# Redesigning a minibinder for a flavodoxin-like protein

The target is a flavodoxin-like domain-containing protein from Bacillota.

Target sequence: MKTLIVYFSWSNNTKNLVEEINKKLHYDVIRIEKEHPYSSDYNQCAYVEAKEEVEKHIHPQIKELKVDVNNYDRILLFFPIWWYTFPMPVGTFIEQIKNYQGQVALFENSYTNDVQYVKNSIEDFKSIAPSIKVENGLFNKTVEDHIKFITDKKY

Starting binder sequence: MSEEKKKKVFENQLKAMRHLVKELAELAGVDEDKLYEEFKKIVEKNPDDKEALYEEAVKKAREFGKKHGVDVDEAIKDFPGLLDIVDSE

The two are predicted to dock like this:
Amino acid sequence: MKTLIVYFSWSNNTKNLVEEINKKLHYDVIRIEKEHPYSSDYNQCAYVEAKEEVEKHIHPQIKELKVDVNNYDRILLFFPIWWYTFPMPVGTFIEQIKNYQGQVALFENSYTNDVQYVKNSIEDFKSIAPSIKVENGLFNKTVEDHIKFITDKKY
Amino acid sequence: MSEEKKKKVFENQLKAMRHLVKELAELAGVDEDKLYEEFKKIVEKNPDDKEALYEEAVKKAREFGKKHGVDVDEAIKDFPGLLDIVDSE
């Protein structure tokens, strides 16, 4: 079974998590990159740009993926929670892979610890890509928790 | 976390708190700057304790609502969404 890690990170938080996990797991990794980056100013990014995208269901353009996801049997998808669900560039990624025949597992992190975000994310995923087999991974766990979970699941 | 990143997260926590205070002050018709000085202390007290910061802010907002006879649920609605992005930078 061949596994791909895909992540979105505006800053380095999710990137660093993935890098630390992958020191042990050695999977291929790609980053979801918005074509036109968010502002570096917190108020502009969080309150204006990201909020508008979520409220209007805008899936912004992302840069071309560096791999063909169909070469992989599984995707481990990592993202922060933005406005109660995945960030909208992740929505664009899901649209682009909506015919993917493998499995997807979702891994989230957030400042506020509300399990409703996990439910929102998987429901929103299924709304975009109903034919993909998707399951919950971990929410707000440590690097070591991720390594153990992923190893035990034999991803 | 580096000290530079901690400083940036702290600044964003203050900005998120300012948005909450703005909503509360508008709702109750009180001075935003004066109210902000009260809520700012929650961030200053709890910069590394996410749970304490969030819970104390919501508790204080609800006490404010009770004191002023206003329903603060809508004013609090955006606060967790803003807090979730403070350390994504």

All structures and binding outcomes here are computed predictions rather than laboratory measurements.

## Round 1: Gly81Met

Q: What happens to binding when the binder carries Gly81Met?

A: Binding probably deteriorates sharply. Gly81, in the binder's fourth helix, only grazes target Trp83 and Tyr84, and the methionine version cannot be placed reliably. There may be too little room for a long side chain. The starting sequence remains the working design, the base for each replacement until one improves on it.

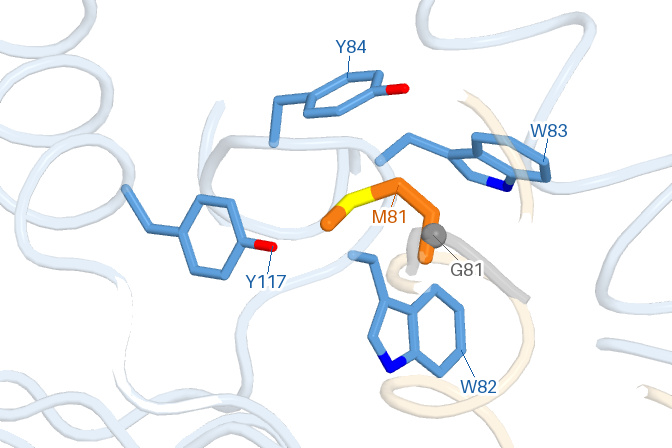
Gly81Met, with the old residue in gray, the new one in orange, and target Trp82, Trp83, Tyr84 and Tyr117 in blue. The close-ups each come from a single predicted structure, whose polar contacts are dashed; the discussion ignores those that don't recur across predictions.

## Round 2: Val86Tyr

Q: Will the target be bound less tightly after Val86Tyr?

A: Yes, weaker binding is predicted. In helix 4, valine rests against target Tyr42 and Tyr111. Tyrosine keeps the Tyr42 contact and hydrogen-bonds to target Asn43, but leaves Tyr111, while binder Tyr54 and Pro80 lose target Thr112. The larger ring seems to disturb the surrounding fit.

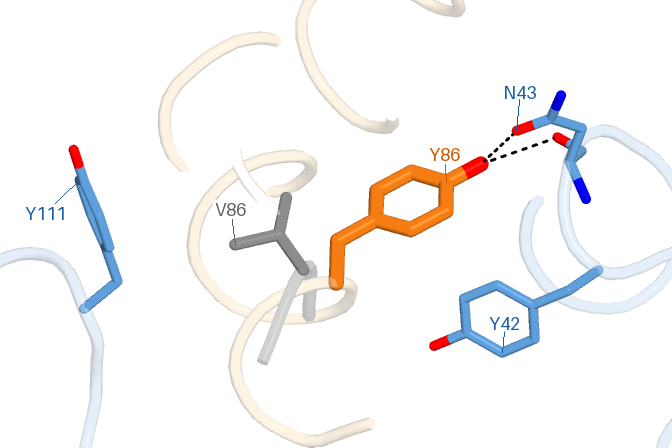
Val86Tyr with target Tyr42, Asn43 and Tyr111.

## Round 3: Ala16Ile

Q: How is Ala16Ile expected to compare with the working design?

A: Binding is likely much impaired. Ala16, in helix 1, just brushes target Tyr42. Isoleucine presses against that ring, but binder Lys15 and Val86 lose contact with it, suggesting that added bulk crowds out the neighbors.

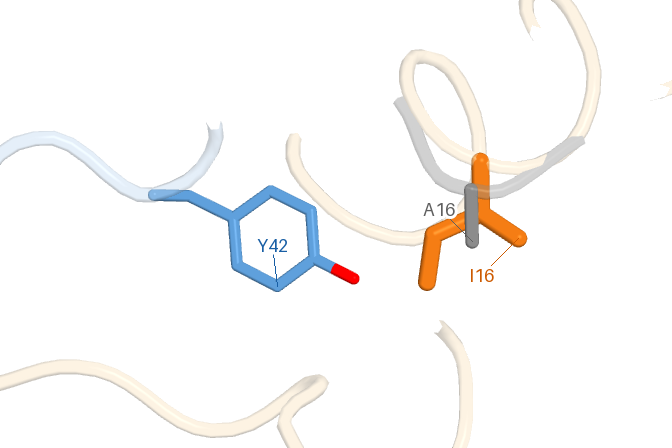
Ala16Ile beside target Tyr42.

## Round 4: Leu83Ala

Q: What does Leu83Ala do to binding?

A: It probably weakens binding greatly. Leucine reaches from helix 4 to target Tyr111 and Thr112, and with alanine no dependable complex emerges. A methyl group is presumably too short to cover this surface.

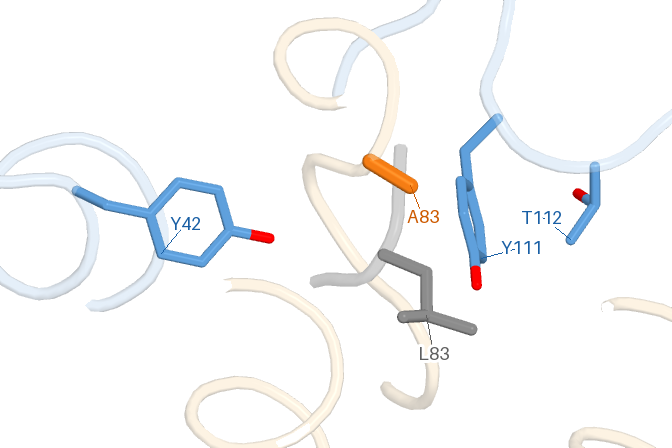
Leu83Ala with target Tyr42, Tyr111 and Thr112.

## Round 5: Leu82Val

Q: Does Leu82Val loosen the hold on the target?

A: Yes, a looser hold is expected. Both residues lie against target Tyr47 and Trp83 from helix 4 and make a backbone hydrogen bond to target Tyr42. With valine, however, binder Asp78 and Ile85 lose Trp83, so leucine's shape may support the packing around it.

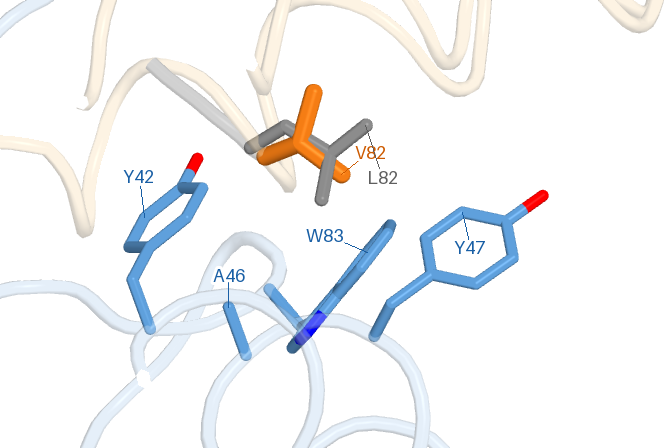
Leu82Val with target Tyr42, Ala46, Tyr47 and Trp83.

## Round 6: Asp78Pro

Q: What is the expected outcome of Asp78Pro relative to the working design?

A: Binding is likely comparable, so aspartate stays. In helix 4, proline keeps the contact with target Trp83 but gives up a salt bridge to target Lys51. That charge pair may be worth little, or a new hydrogen bond from binder Asp87 to target Asn13 may compensate.

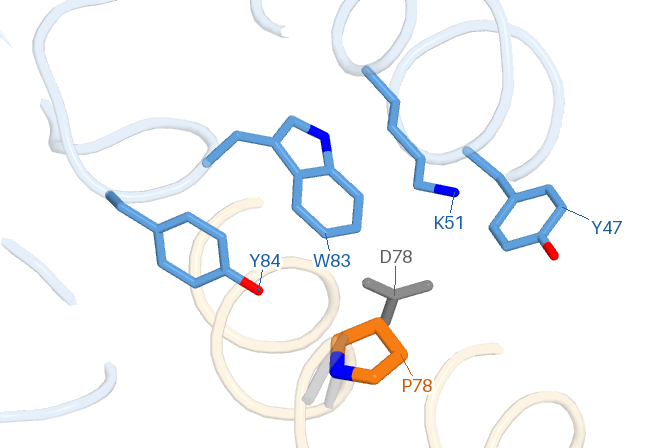
Asp78Pro with target Tyr47, Lys51, Trp83 and Tyr84.

## Round 7: Asp78Leu

Q: What happens to binding with Asp78Leu?

A: Binding probably improves. Leucine trades the salt bridge for packing against target Lys51 and still meets target Trp83. Binder Lys77 and Leu82 also settle against target Tyr84 and Ala46, respectively. A nonpolar side chain plausibly suits this aromatic patch, since burying it avoids the cost of stripping water from a charge. Leu78 joins the working design.

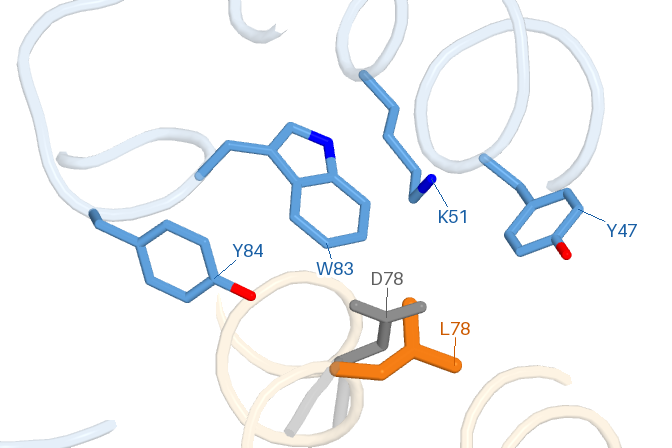
Asp78Leu with target Tyr47, Lys51, Trp83 and Tyr84.

## Round 8: Leu82Asn

Q: Will the target be bound less tightly after Leu82Asn?

A: Yes, far less tightly, according to the prediction. Leucine now touches target Ala46, Tyr47 and Trp83, whereas the asparagine version has no trustworthy placement. A small polar amide is probably a poor match for these largely nonpolar surfaces.

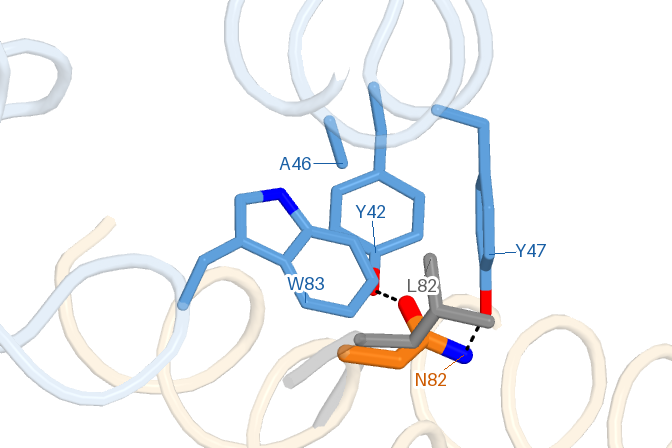
Leu82Asn with target Tyr42, Ala46, Tyr47 and Trp83.

## Round 9: Leu82Phe

Q: How should Leu82Phe fare against the working design?

A: Binding is likely impaired. Phenylalanine retains target Tyr47 and Trp83 but loses Ala46, and binder Leu78 separates from Trp83. Being hydrophobic appears insufficient here without leucine's shape.

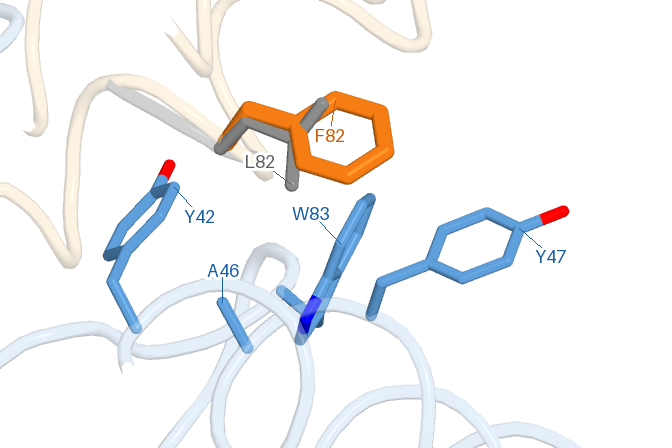
Leu82Phe with target Tyr42, Ala46, Tyr47 and Trp83.

## Round 10: Tyr54Lys

Q: How does binding respond to Tyr54Lys?

A: It probably deteriorates. Either side chain reaches target Thr112 from helix 3, but with lysine, binder Pro80 loses Thr112 and binder Leu82 loses target Ala46, despite gains elsewhere. A rigid ring may brace this region better than a flexible, charged chain.

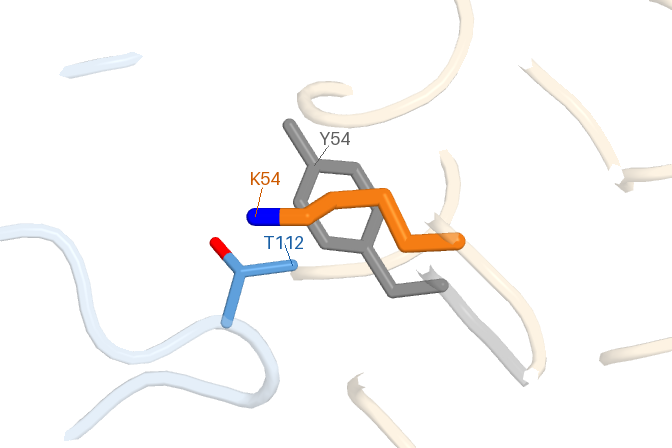
Tyr54Lys beside target Thr112.

## Round 11: Leu78Ile

Q: Does Leu78Ile weaken the hold on the target?

A: No, the predicted hold is about equal, and leucine stays. Isoleucine keeps target Trp83 and lets go of target Lys51, while binder Ser88 gains contact with target Trp82. This suggests that nonpolar contact with Trp83 matters more than reaching the lysine.

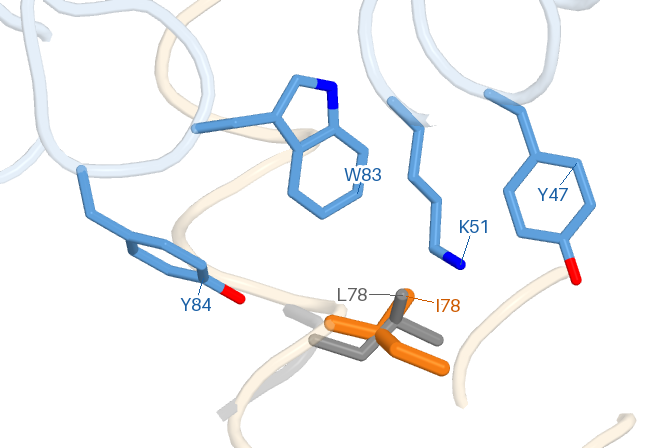
Leu78Ile with target Tyr47, Lys51, Trp83 and Tyr84.

## Round 12: Leu82Glu

Q: What is expected of Leu82Glu relative to the working design?

A: Binding is likely severely impaired. Glutamate keeps leucine's contacts with target Tyr47 and Trp83 and adds a hydrogen bond to Tyr47, but loses target Ala46. The new bond probably cannot repay the cost of partly burying a charge among aromatic rings.

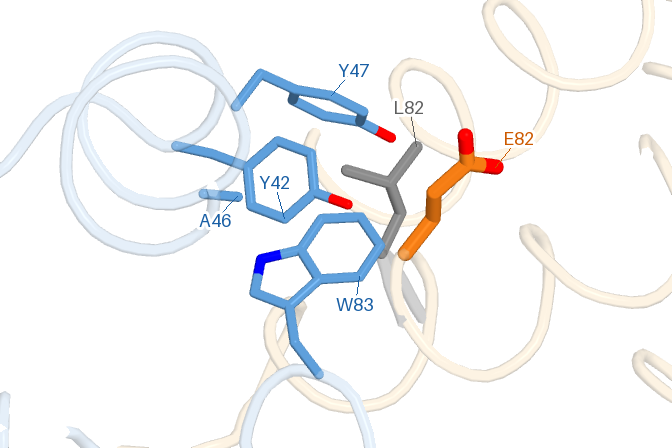
Leu82Glu with target Tyr42, Ala46, Tyr47 and Trp83.

## Round 13: Ala16Phe

Q: What happens to binding when the binder carries Ala16Phe?

A: It probably falls steeply. Alanine only skims target Tyr42, and phenylalanine leaves the binder without a convincing position on the target. As with isoleucine, the likely problem is lack of space.

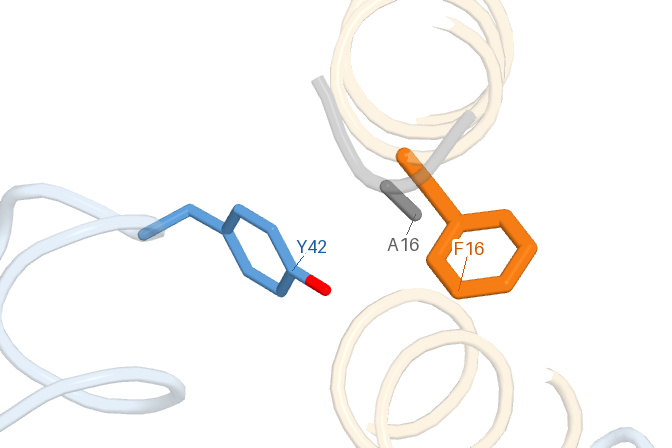
Ala16Phe beside target Tyr42.

## Round 14: Asn12Ile

Q: Will the target be held less tightly after Asn12Ile?

A: Yes, computed binding is much weaker. Both residues meet target Tyr42 from helix 1. Elsewhere, binder Lys15 loses target Asn43, while binder Ser88 gains a hydrogen bond to target Trp82. Such mixed shifts do not explain so large a drop.

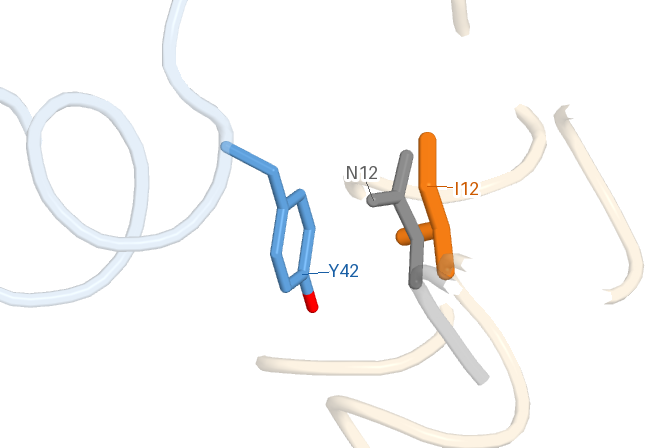
Asn12Ile beside target Tyr42.

## Round 15: Asn12Met

Q: How is Asn12Met expected to compare with the working design?

A: Binding is likely impaired. Methionine also preserves the contact with target Tyr42, though binder Asp84 loses its packing against target Thr112. The cause remains unclear, but neither hydrophobic replacement matches the small, polar asparagine.

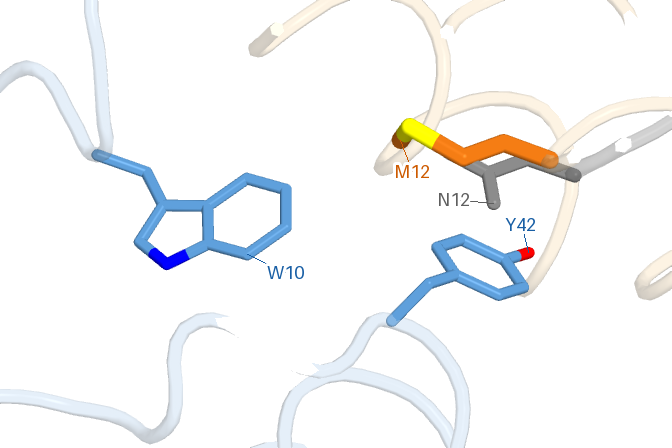
Asn12Met with target Trp10 and Tyr42.

## Round 16: Asp84Tyr

Q: What does Asp84Tyr do to binding?

A: Binding probably deteriorates drastically. From helix 4, aspartate hydrogen-bonds to the target's backbone at Tyr111 and Thr112, and to its Thr112 and Tyr117 side chains. The tyrosine version yields no reliable complex, presumably because a bulky ring cannot reproduce the compact carboxylate's network.

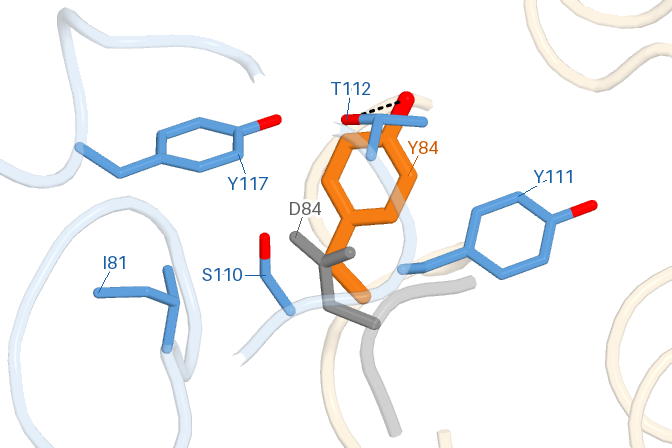
Asp84Tyr with target Ile81, Ser110, Tyr111, Thr112 and Tyr117.

## Round 17: Glu89Val

Q: Will the target be bound less tightly after Glu89Val?

A: No, tighter binding is predicted. At the tip of the binder's terminal loop, glutamate hardly reaches target Ser11 and Asn13. Valine instead nestles among target Trp10, Ser40, Tyr42 and Cys45, and binder Ser88 forms a backbone-to-backbone hydrogen bond with Ser11. Although binder Ile85 loses Trp10, the small hydrophobic side chain seems to anchor the tail. Val89 joins the working design.

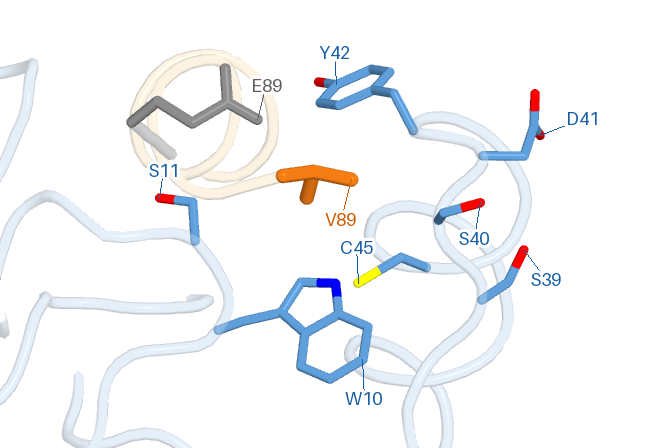
Glu89Val, with the old binder overlaid on the new pose, near target Trp10, Ser11, Ser40, Tyr42 and Cys45.

## Round 18: Val86Lys

Q: How should Val86Lys fare against the working design?

A: Binding is likely far poorer. Valine contacts target Tyr42 and Tyr111, while the lysine version cannot be positioned with confidence. Together with the tyrosine result, this points to a site suited to a compact, nonpolar residue.

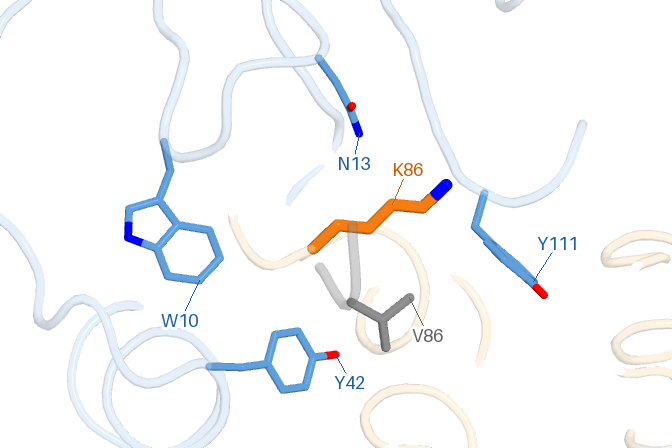
Val86Lys with target Trp10, Asn13, Tyr42 and Tyr111.

## The final design: Asp78Leu and Glu89Val

The best design carries Asp78Leu and Glu89Val, and its predicted binding is far better than that of the starting binder.

Final sequence: MSEEKKKKVFENQLKAMRHLVKELAELAGVDEDKLYEEFKKIVEKNPDDKEALYEEAVKKAREFGKKHGVDVDEAIKLFPGLLDIVDSV

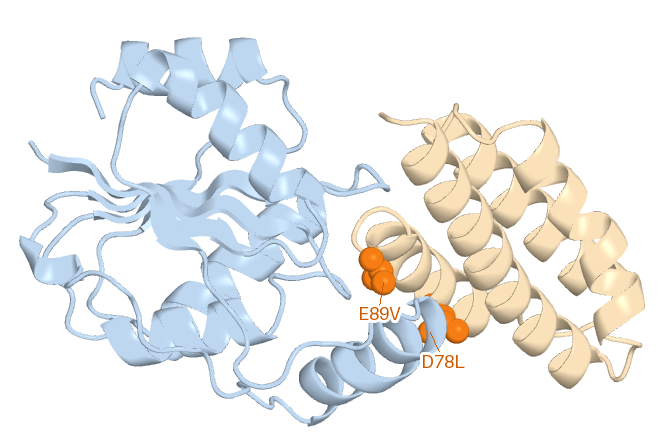
The final complex, with the target in pale blue, the binder in pale orange, and binder Leu78 and Val89 as orange spheres.

## What this target wants from a binder

The predictions favor closely fitted nonpolar side chains, mostly on helix 4 and the tail, set against the target's aromatic residues. Leucine or isoleucine at binder position 78 suits target Trp83, and leucine at 82 suits target Tyr47 and Trp83. Leucine at 83 covers target Tyr111 and Thr112, valine at 86 spans target Tyr42 and Tyr111, and valine at 89 tucks beside target Trp10 and Cys45. Binder Ile85 also lies in this core, though it is untested.

Around these, the predictions favor keeping the binder's Asp84 with its hydrogen bonds, Tyr54 and Asn12, along with the very small Ala16 and Gly81. They argue against bulk at binder positions 16, 81, 84 and 86, against trimming Leu83 to alanine, and against polar, charged or differently shaped residues at 82 and 86. An extra hydrogen bond is not expected to rescue a side chain that fits its surroundings poorly.